The target is a NifB/NifX family molybdenum-iron cluster-binding protein, possibly a single domain of it: MALRVMKIALPETGGIVSGPGEAEMVRIYETEPSISIIEQYENPALTAPSARGIWMLRSALDRGASTIIVSGIGSHAFEFLEGKGDLYIAAGMGIEEAVENFKSGKLPKLDHPNHQSDHSHNNEQ

The starting design is a 64-residue minibinder: NPQIEEFRRIFGWYLEQGFTEDELDFYYAAAAEIGDELGLSDEEMRRQYRIQIAEARRRARERQ

A model of the two together, with the target as the first chain:
């Protein structure tokens, strides 16, 4: 029954979950019957002059992803994804750990546009 | 207005990647992000968005 298969997209650099507009690669995982990678591709957002995170999200949605796991996201990107997929945060986490934590319900879901990261990069001056 | 010119250049790049009516919500989100980065008001961003989308539609129609 394919109706419960979930595709998860994660932008990453060196195997670590990254920002959608700055990551080098994007990985797509399926969670059923077990966690497995089904695609990885160079992040097309890196060629865009601006709005890079939104470009990455479109690329993942085009590949059928309904869950996006990122290190952070801006408000317009969040609003774009609204109604199209769900967003989770895994800053600094390895890809495999992030997918496992998502599947076990341990990742924080971002479900309202309430917070820009303080000065856009938490703990940045 | 250099902010408007830069908006047209960047958003124009997005439309040149292949315009299709099926992606209007994607184009709008990109335009809003570009507008914020450039400091355009929402009103001016929406105005420029409408102009450039209309131009993209016309060009797509002319290729048929």
């Amino acid at each position: 029954m394919a109706l419960r298969v979930m595709k998860i997209a994660l932008p990453e650099t060196g195997g670590i979950v990254s920002g959608p507009g700055e990551a080098e690669m994007v990985r797509i995982y399926e969670t059923e019957p077990s966690i497995s990678i089904i695609e990885q591709y160079e992040n097309p957002a890196l060629t865009a002059p601006s709005a890079r995170g939104i470009w990455m999200l479109r690329s993942a949605l085009d590949r059928g992803a309904s869950t996006i796991i990122v290190s952070g996201i801006g408000s317009h990107a969040f609003e774009f994804l609204e109604g199209k997929g769900d967003l989770y945060i895994a800053a600094g986490m390895g890809i495999e750990e992030a997918v496992e934590n998502f599947k076990s319900g341990k990742l924080p879901k971002l479900d309202h546009p309430n917070h820009q990261s303080d000065h856009s990069h938490n703990n940045e001056q | 207005n250099p902010q408007i010119e830069e908006f047209r250049r960047i958003f124009g790049w997005y439309l040149e990647q292949g315009f299709t009516e099926d992606e209007l919500d994607f184009y709008y989100a990109a335009a809003a992000e570009i507008g914020d980065e450039l400091g355009l008001s929402d009103e001016e961003m929406r105005r420029q968005y409408r102009i450039q989308i209309a131009e993209a539609r016309r060009r797509a129609r002319e290729r048929q």

The site on the target comprises T47, a loop from A48 to A51, the helical residues I54, W55, R58, D62, H76 and F80, and the loop residue K84. The binder's first helix lays I10, W13, Y14 and Q17 against the target's loop and W55. Its second helix sets F26, A29, A32 and E33 along the surface around the target's I54, H76 and F80. Salt bridges join binder E23 to target R58 and D25 to K84, while binder D36 and E37 hydrogen-bond to target H76 and S50.

Every structure and outcome here comes from a model's prediction, and nothing has been measured experimentally. Each mutant is compared with the working design, the best so far, and a change is kept only if it improves on it.

The first mutant, A29L in the binder's second helix, scores below the starting design. Alanine touches the target's I54 and F80. Leucine keeps F80 and reaches E79 but leaves I54, as does the binder's E33. Trading hydrophobic contact for a brush with an acidic residue may be a poor exchange.

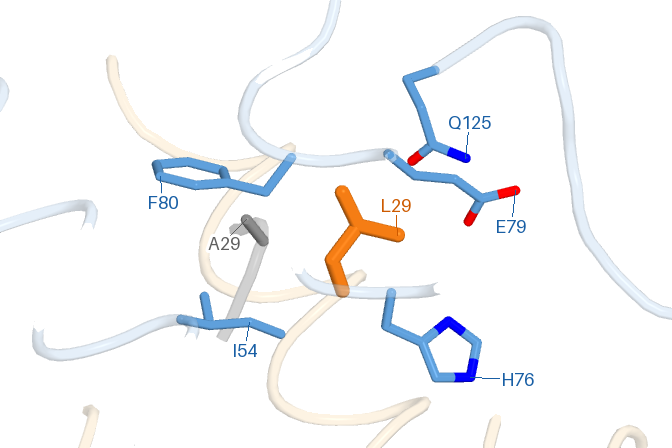
A29L, with the old side chain in gray, the new one in orange and target residues, including I54, E79 and F80, in blue. In every panel, a dashed line is a polar contact in that particular model; only those that persist from model to model count as bonds in the text.

W13V, in the first helix, brings a large predicted loss. Tryptophan spans the target's T47, A48, P49 and W55, whereas valine reaches only P49, and the binder's Y14 also stops resting against target S50. Valine is hydrophobic but apparently too small to cover this patch.

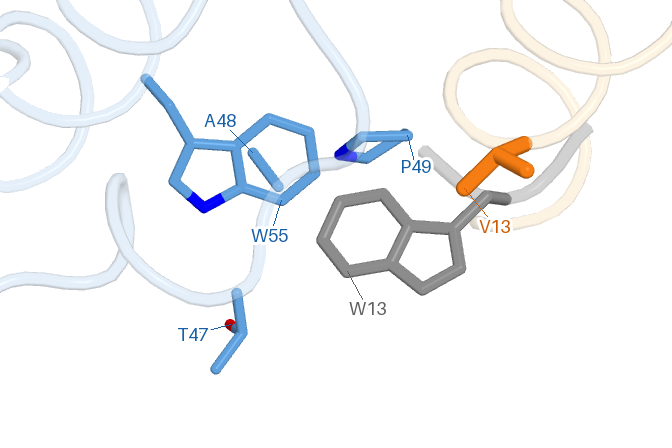
W13V beside target T47, A48, P49 and W55.

With E37Y, in the second helix, the mutant scores below the working design. Glutamate hydrogen-bonds to the target's S50, while tyrosine merely grazes S50 and N123. The ring seems to offer little in return for the lost bond.

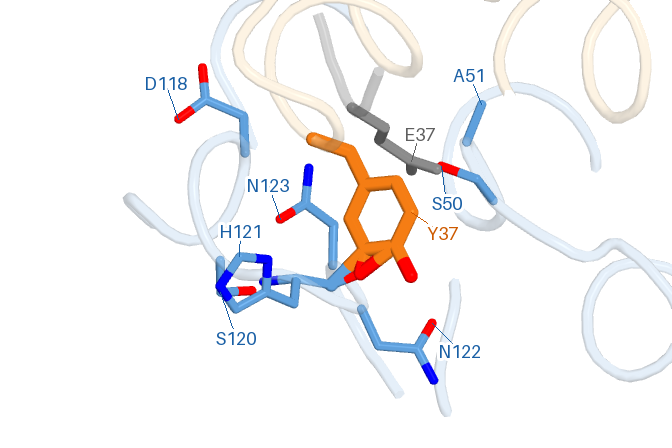
E37Y with target S50, A51 and N123.

E37M is also a predicted loss. Methionine does lie against target S50, but without the hydrogen bond. Together, these substitutions suggest that the serine is better served by a polar partner than by contact alone.

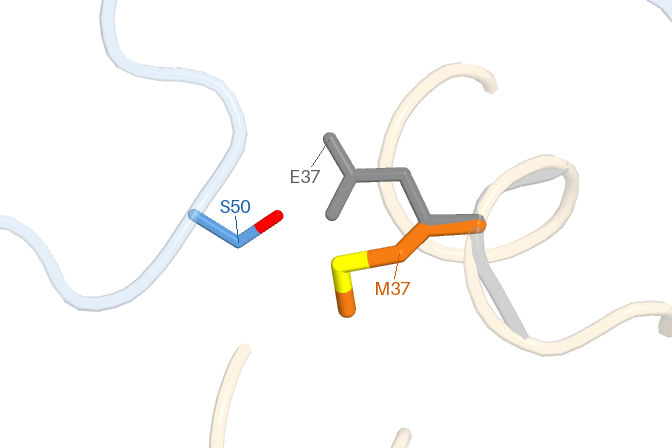
E37M near target S50, with the old binder laid onto the new pose.

I10L, in the first helix, scores above the working design and is kept. Leucine touches the same target residues as isoleucine, P49 and S50, and the binder's E37 gains a hydrogen bond to the backbone of target A51. Leucine branches farther from the backbone and generally suits helices better, so it may settle more comfortably against the loop.

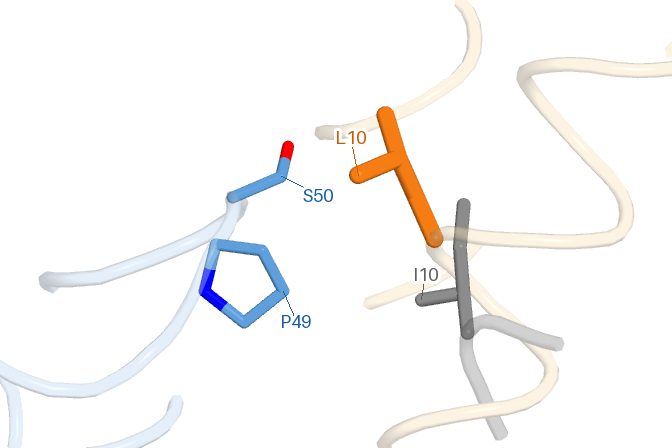
I10L against target P49 and S50.

Next comes F26H, in the second helix, a predicted loss. Phenylalanine sits among the target's I54, W55, R58 and F80, and the smaller, more polar histidine lets go of I54. Binder I34 moves against target S50, but E37 loses its new bond to A51. This largely hydrophobic pocket probably prefers a nonpolar ring.

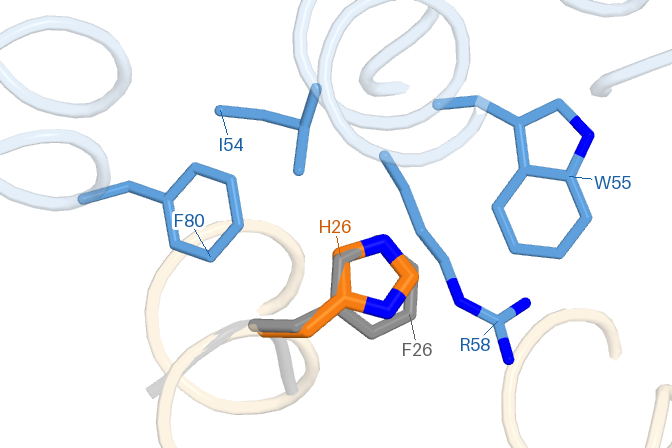
F26H among target I54, W55, R58 and F80.

Y14K, in the first helix, scores far below the working design. Tyrosine lies against the target's S50, A51 and W55 and hydrogen-bonds to the backbone of S50 and A51. Lysine retains only W55, and the bond from binder E37 to A51 disappears too. A flexible, charged chain is likely a poor substitute for a flat ring in this uncharged patch.

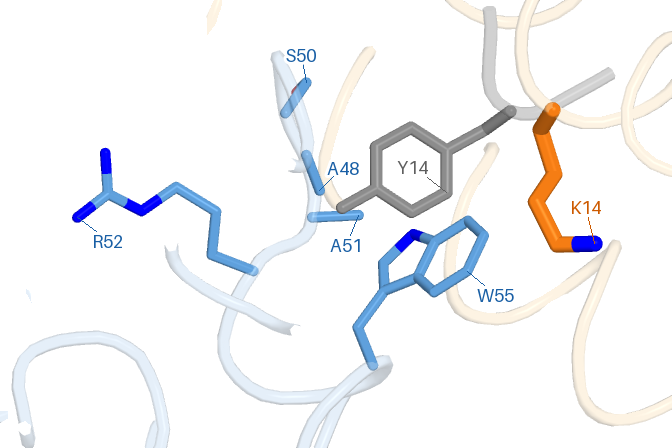
Y14K with target S50, A51 and W55.

The change A30V, in the second helix, gives a predicted gain and joins I10L in the working design. Alanine hardly reaches the target's A51 and I54, while valine's extra methyl groups press against both, plausibly filling a small gap. The gain comes even though binder E37 loses its bond to A51 and E23's salt bridge with target R58 becomes a simple contact.

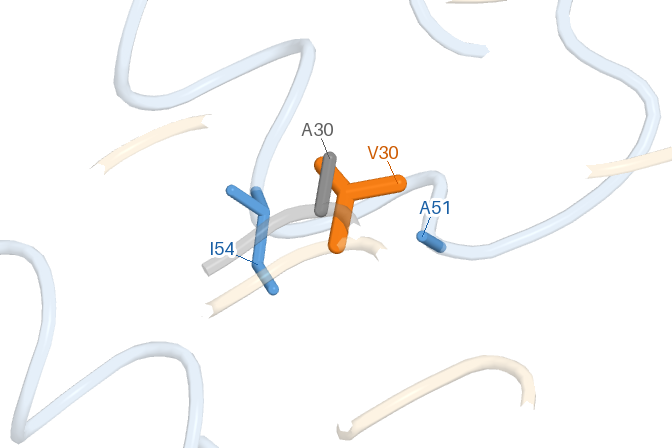
A30V facing target A51 and I54.

Y14F scores above the working design and is carried forward as well. Removing the hydroxyl gives up the hydrogen bonds to the target backbone, but the ring now touches A48, P49 and S50 in addition to A51 and W55. Binder E23 also regains its salt bridge with R58. A buried polar group must shed water to form its bonds, and here broader nonpolar contact appears to be worth more.

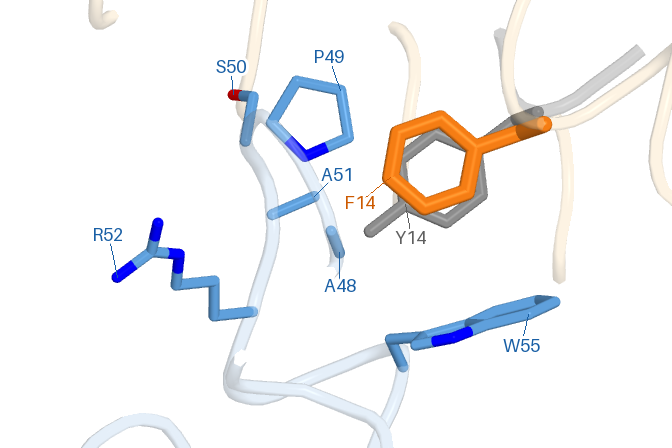
Y14F alongside target A48, P49, S50, A51 and W55.

E23D, in the loop between the binder's helices, scores about level with the working design, so E23 stays. The shorter aspartate keeps the salt bridge with target R58 and is no longer close to the like charge of D62. That repulsion may cost little to begin with.

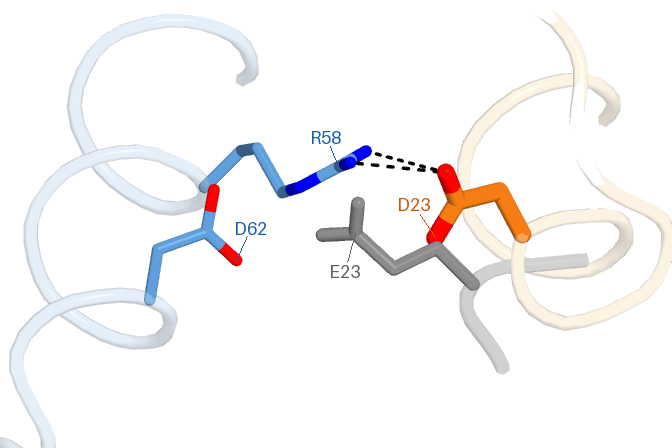
E23D near target R58 and D62.

For A29Y, the prediction is essentially unchanged, and alanine remains. In this working design A29 touches only the target's F80, and tyrosine adds E79. There is evidently room for a large side chain, but as with leucine, reaching E79 earns no gain. Unlike the leucine mutant, this one has no I54 contact to lose at position 29, which may explain the milder result.

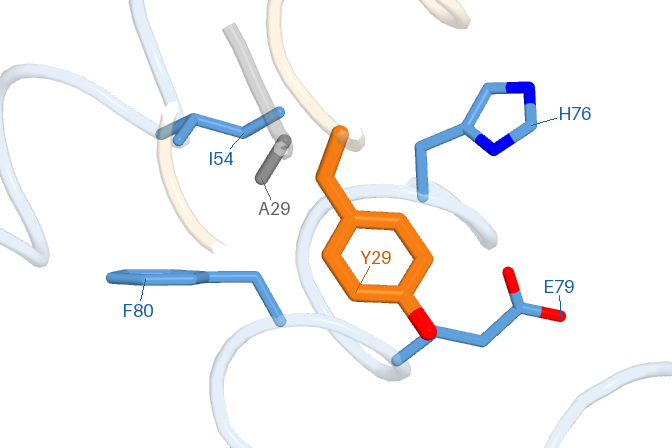
A29Y beside target E79 and F80.

I34A, in the second helix, produces a large predicted loss. Both side chains only skim the target's S50, so direct contact does not explain it. Elsewhere, binder F14 pulls away from target A48 and A51, and E23 moves away from D62. Isoleucine may support the binder's own structure and so help hold F14 in place.

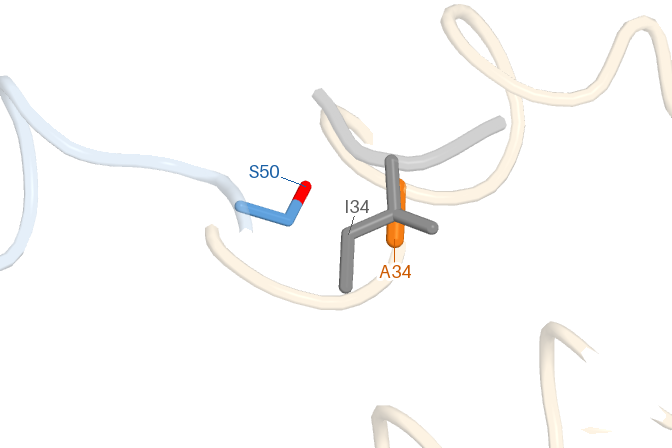
I34A near target S50.

F14R scores far below the working design. Phenylalanine covers the target's loop and W55, but arginine finds no stable contact, and the binder shifts position. Its W13 comes away from target A48, P49 and W55, for which a new contact between D25 and target K84 is little compensation. As with lysine, a positive charge seems unable to do the ring's job.

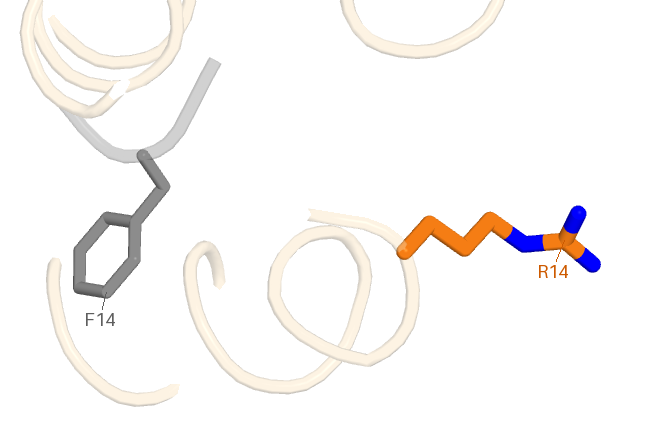
F14R, with the old binder laid onto the new pose and no target residue close enough to be drawn.

E33D, in the second helix, yields neither a predicted gain nor a loss and is not kept. Aspartate touches the target's A51, I54 and H76 just as glutamate does, and binder I34 edges up against S50. Either length of acid appears adequate.

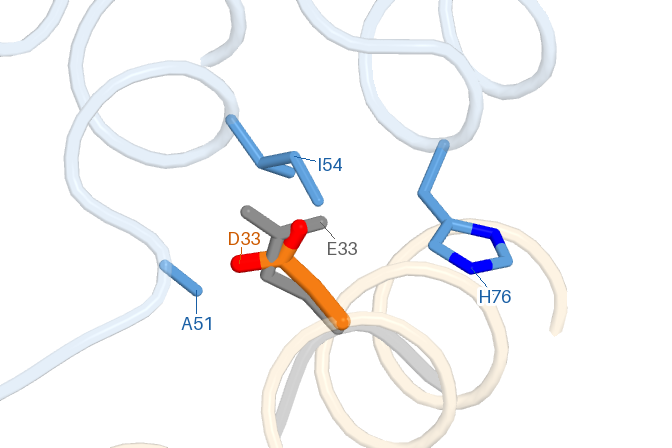
E33D with target A51, I54 and H76.

A large predicted loss follows W13E. Where tryptophan rests on the target's A48, P49 and W55, glutamate makes no lasting contact, and the pose changes. Binder L10 leaves target P49 and S50, and F14 leaves A48. With the similar shift after F14R, this suggests that the neighboring rings anchor the first helix together.

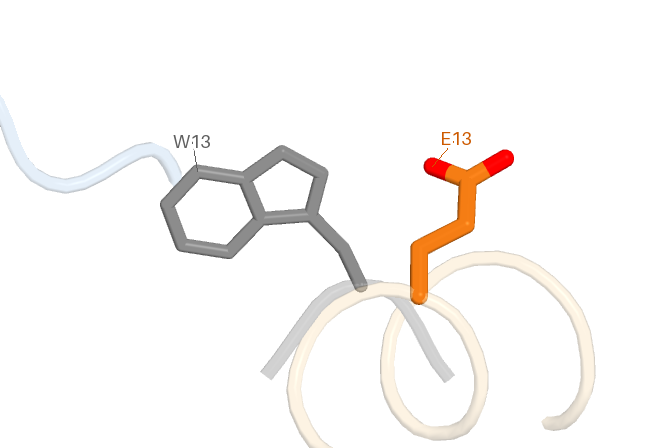
W13E, with the old binder laid onto the new pose and no target residue near enough to show.

The mutant A32N, in the second helix, scores about the same as the working design, which keeps its alanine. Both residues touch the target's H76, and the amide adds no hydrogen bond to it. This position seems to tolerate a somewhat larger, polar side chain without profiting from it.

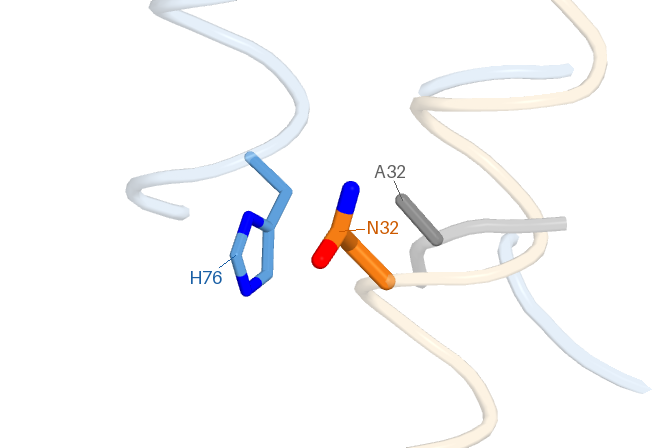
A32N next to target H76.

W13F scores below the working design. Phenylalanine preserves the contacts with target A48, P49 and W55, so the partners alone do not account for the loss. Its smaller ring probably covers them less fully. The loss is milder than with valine or glutamate, consistent with a preference for a broad aromatic surface.

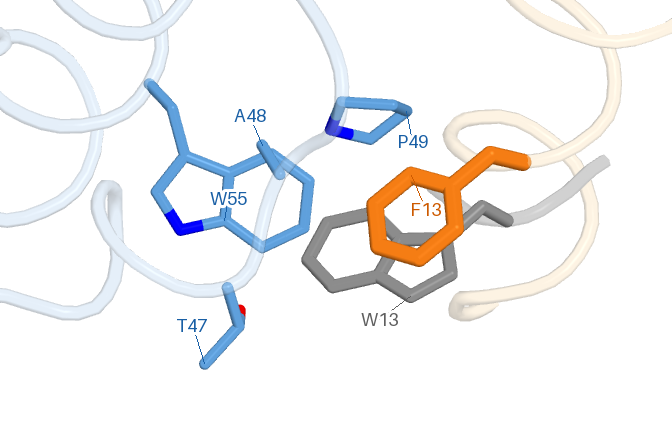
W13F against target A48, P49 and W55.

V30Y comes out as a large predicted loss. Valine fits against the target's A51 and I54, whereas tyrosine leaves I54 for S50, and binder F14 loses hold of target A48, S50 and A51. The gap that alanine underfills seems too small for a ring, which may crowd F14 off the loop.

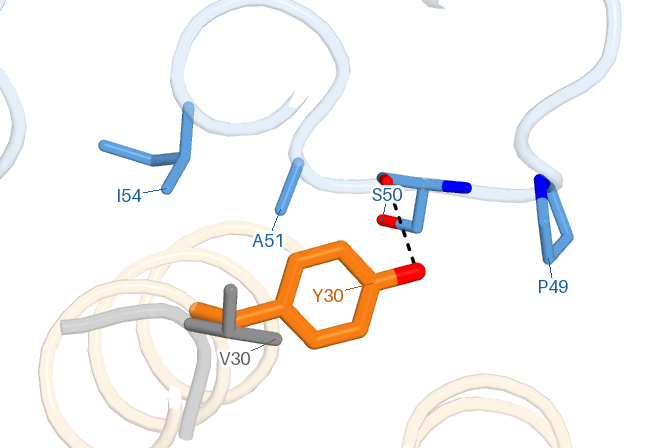
V30Y with target S50, A51 and I54.

F26Y scores far below the working design. Tyrosine touches the same target residues as phenylalanine, I54, W55, R58 and F80, so the contacts leave the drop unexplained. The hydroxyl may be crowded or buried without a partner, which would agree with the loss seen for polar histidine.

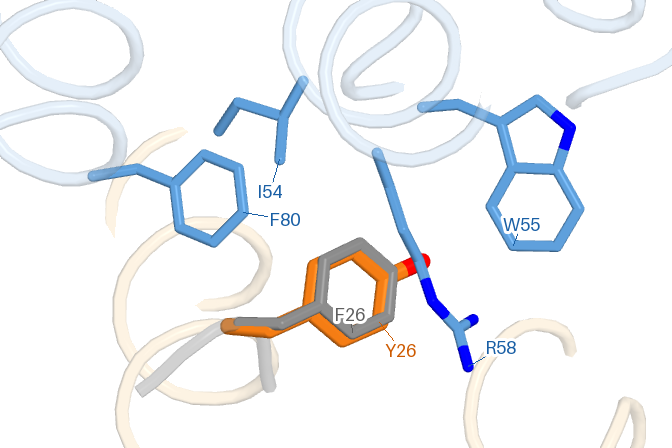
F26Y among target I54, W55, R58 and F80.

The best design carries I10L, Y14F and A30V. It scores far above the starting design, and its interface is predicted with confidence: NPQIEEFRRLFGWFLEQGFTEDELDFYYAVAAEIGDELGLSDEEMRRQYRIQIAEARRRARERQ

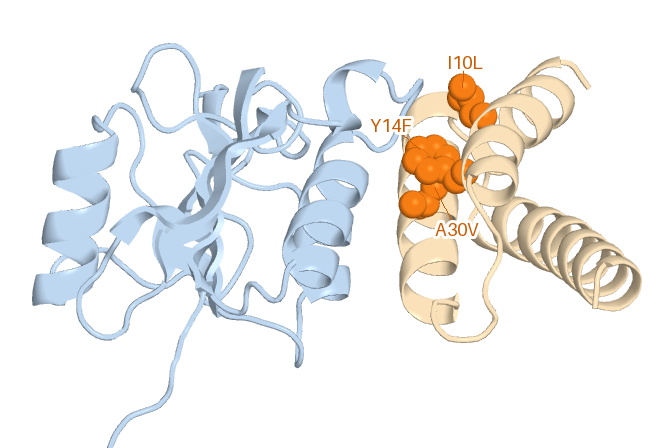
The final complex, with the target in pale blue, the binder in pale orange and the side chains that differ from the start as orange spheres.

Against this target, the predictions favor a closely fitted hydrophobic center. The target's A48–A51 loop and W55 are best covered by leucine at binder position 10, tryptophan at 13 and phenylalanine at 14. The pocket formed by target I54, W55, R58 and F80 prefers phenylalanine at 26, and the gap by A51 and I54 suits a compact valine at 30. Isoleucine at 34 is worth keeping despite its slight contact with the target.

Around this center, the predictions favor glutamate at binder position 37 as a hydrogen-bond partner for target S50. Either acid serves at 23, opposite target R58, and at 33, while enlarging 29 or 32 brings no predicted gain. The changes to avoid are a charge at 13 or 14, a smaller side chain at 13 or 34, a polar ring at 26, a bulky ring at 30 and the loss of the hydrogen bond at 37.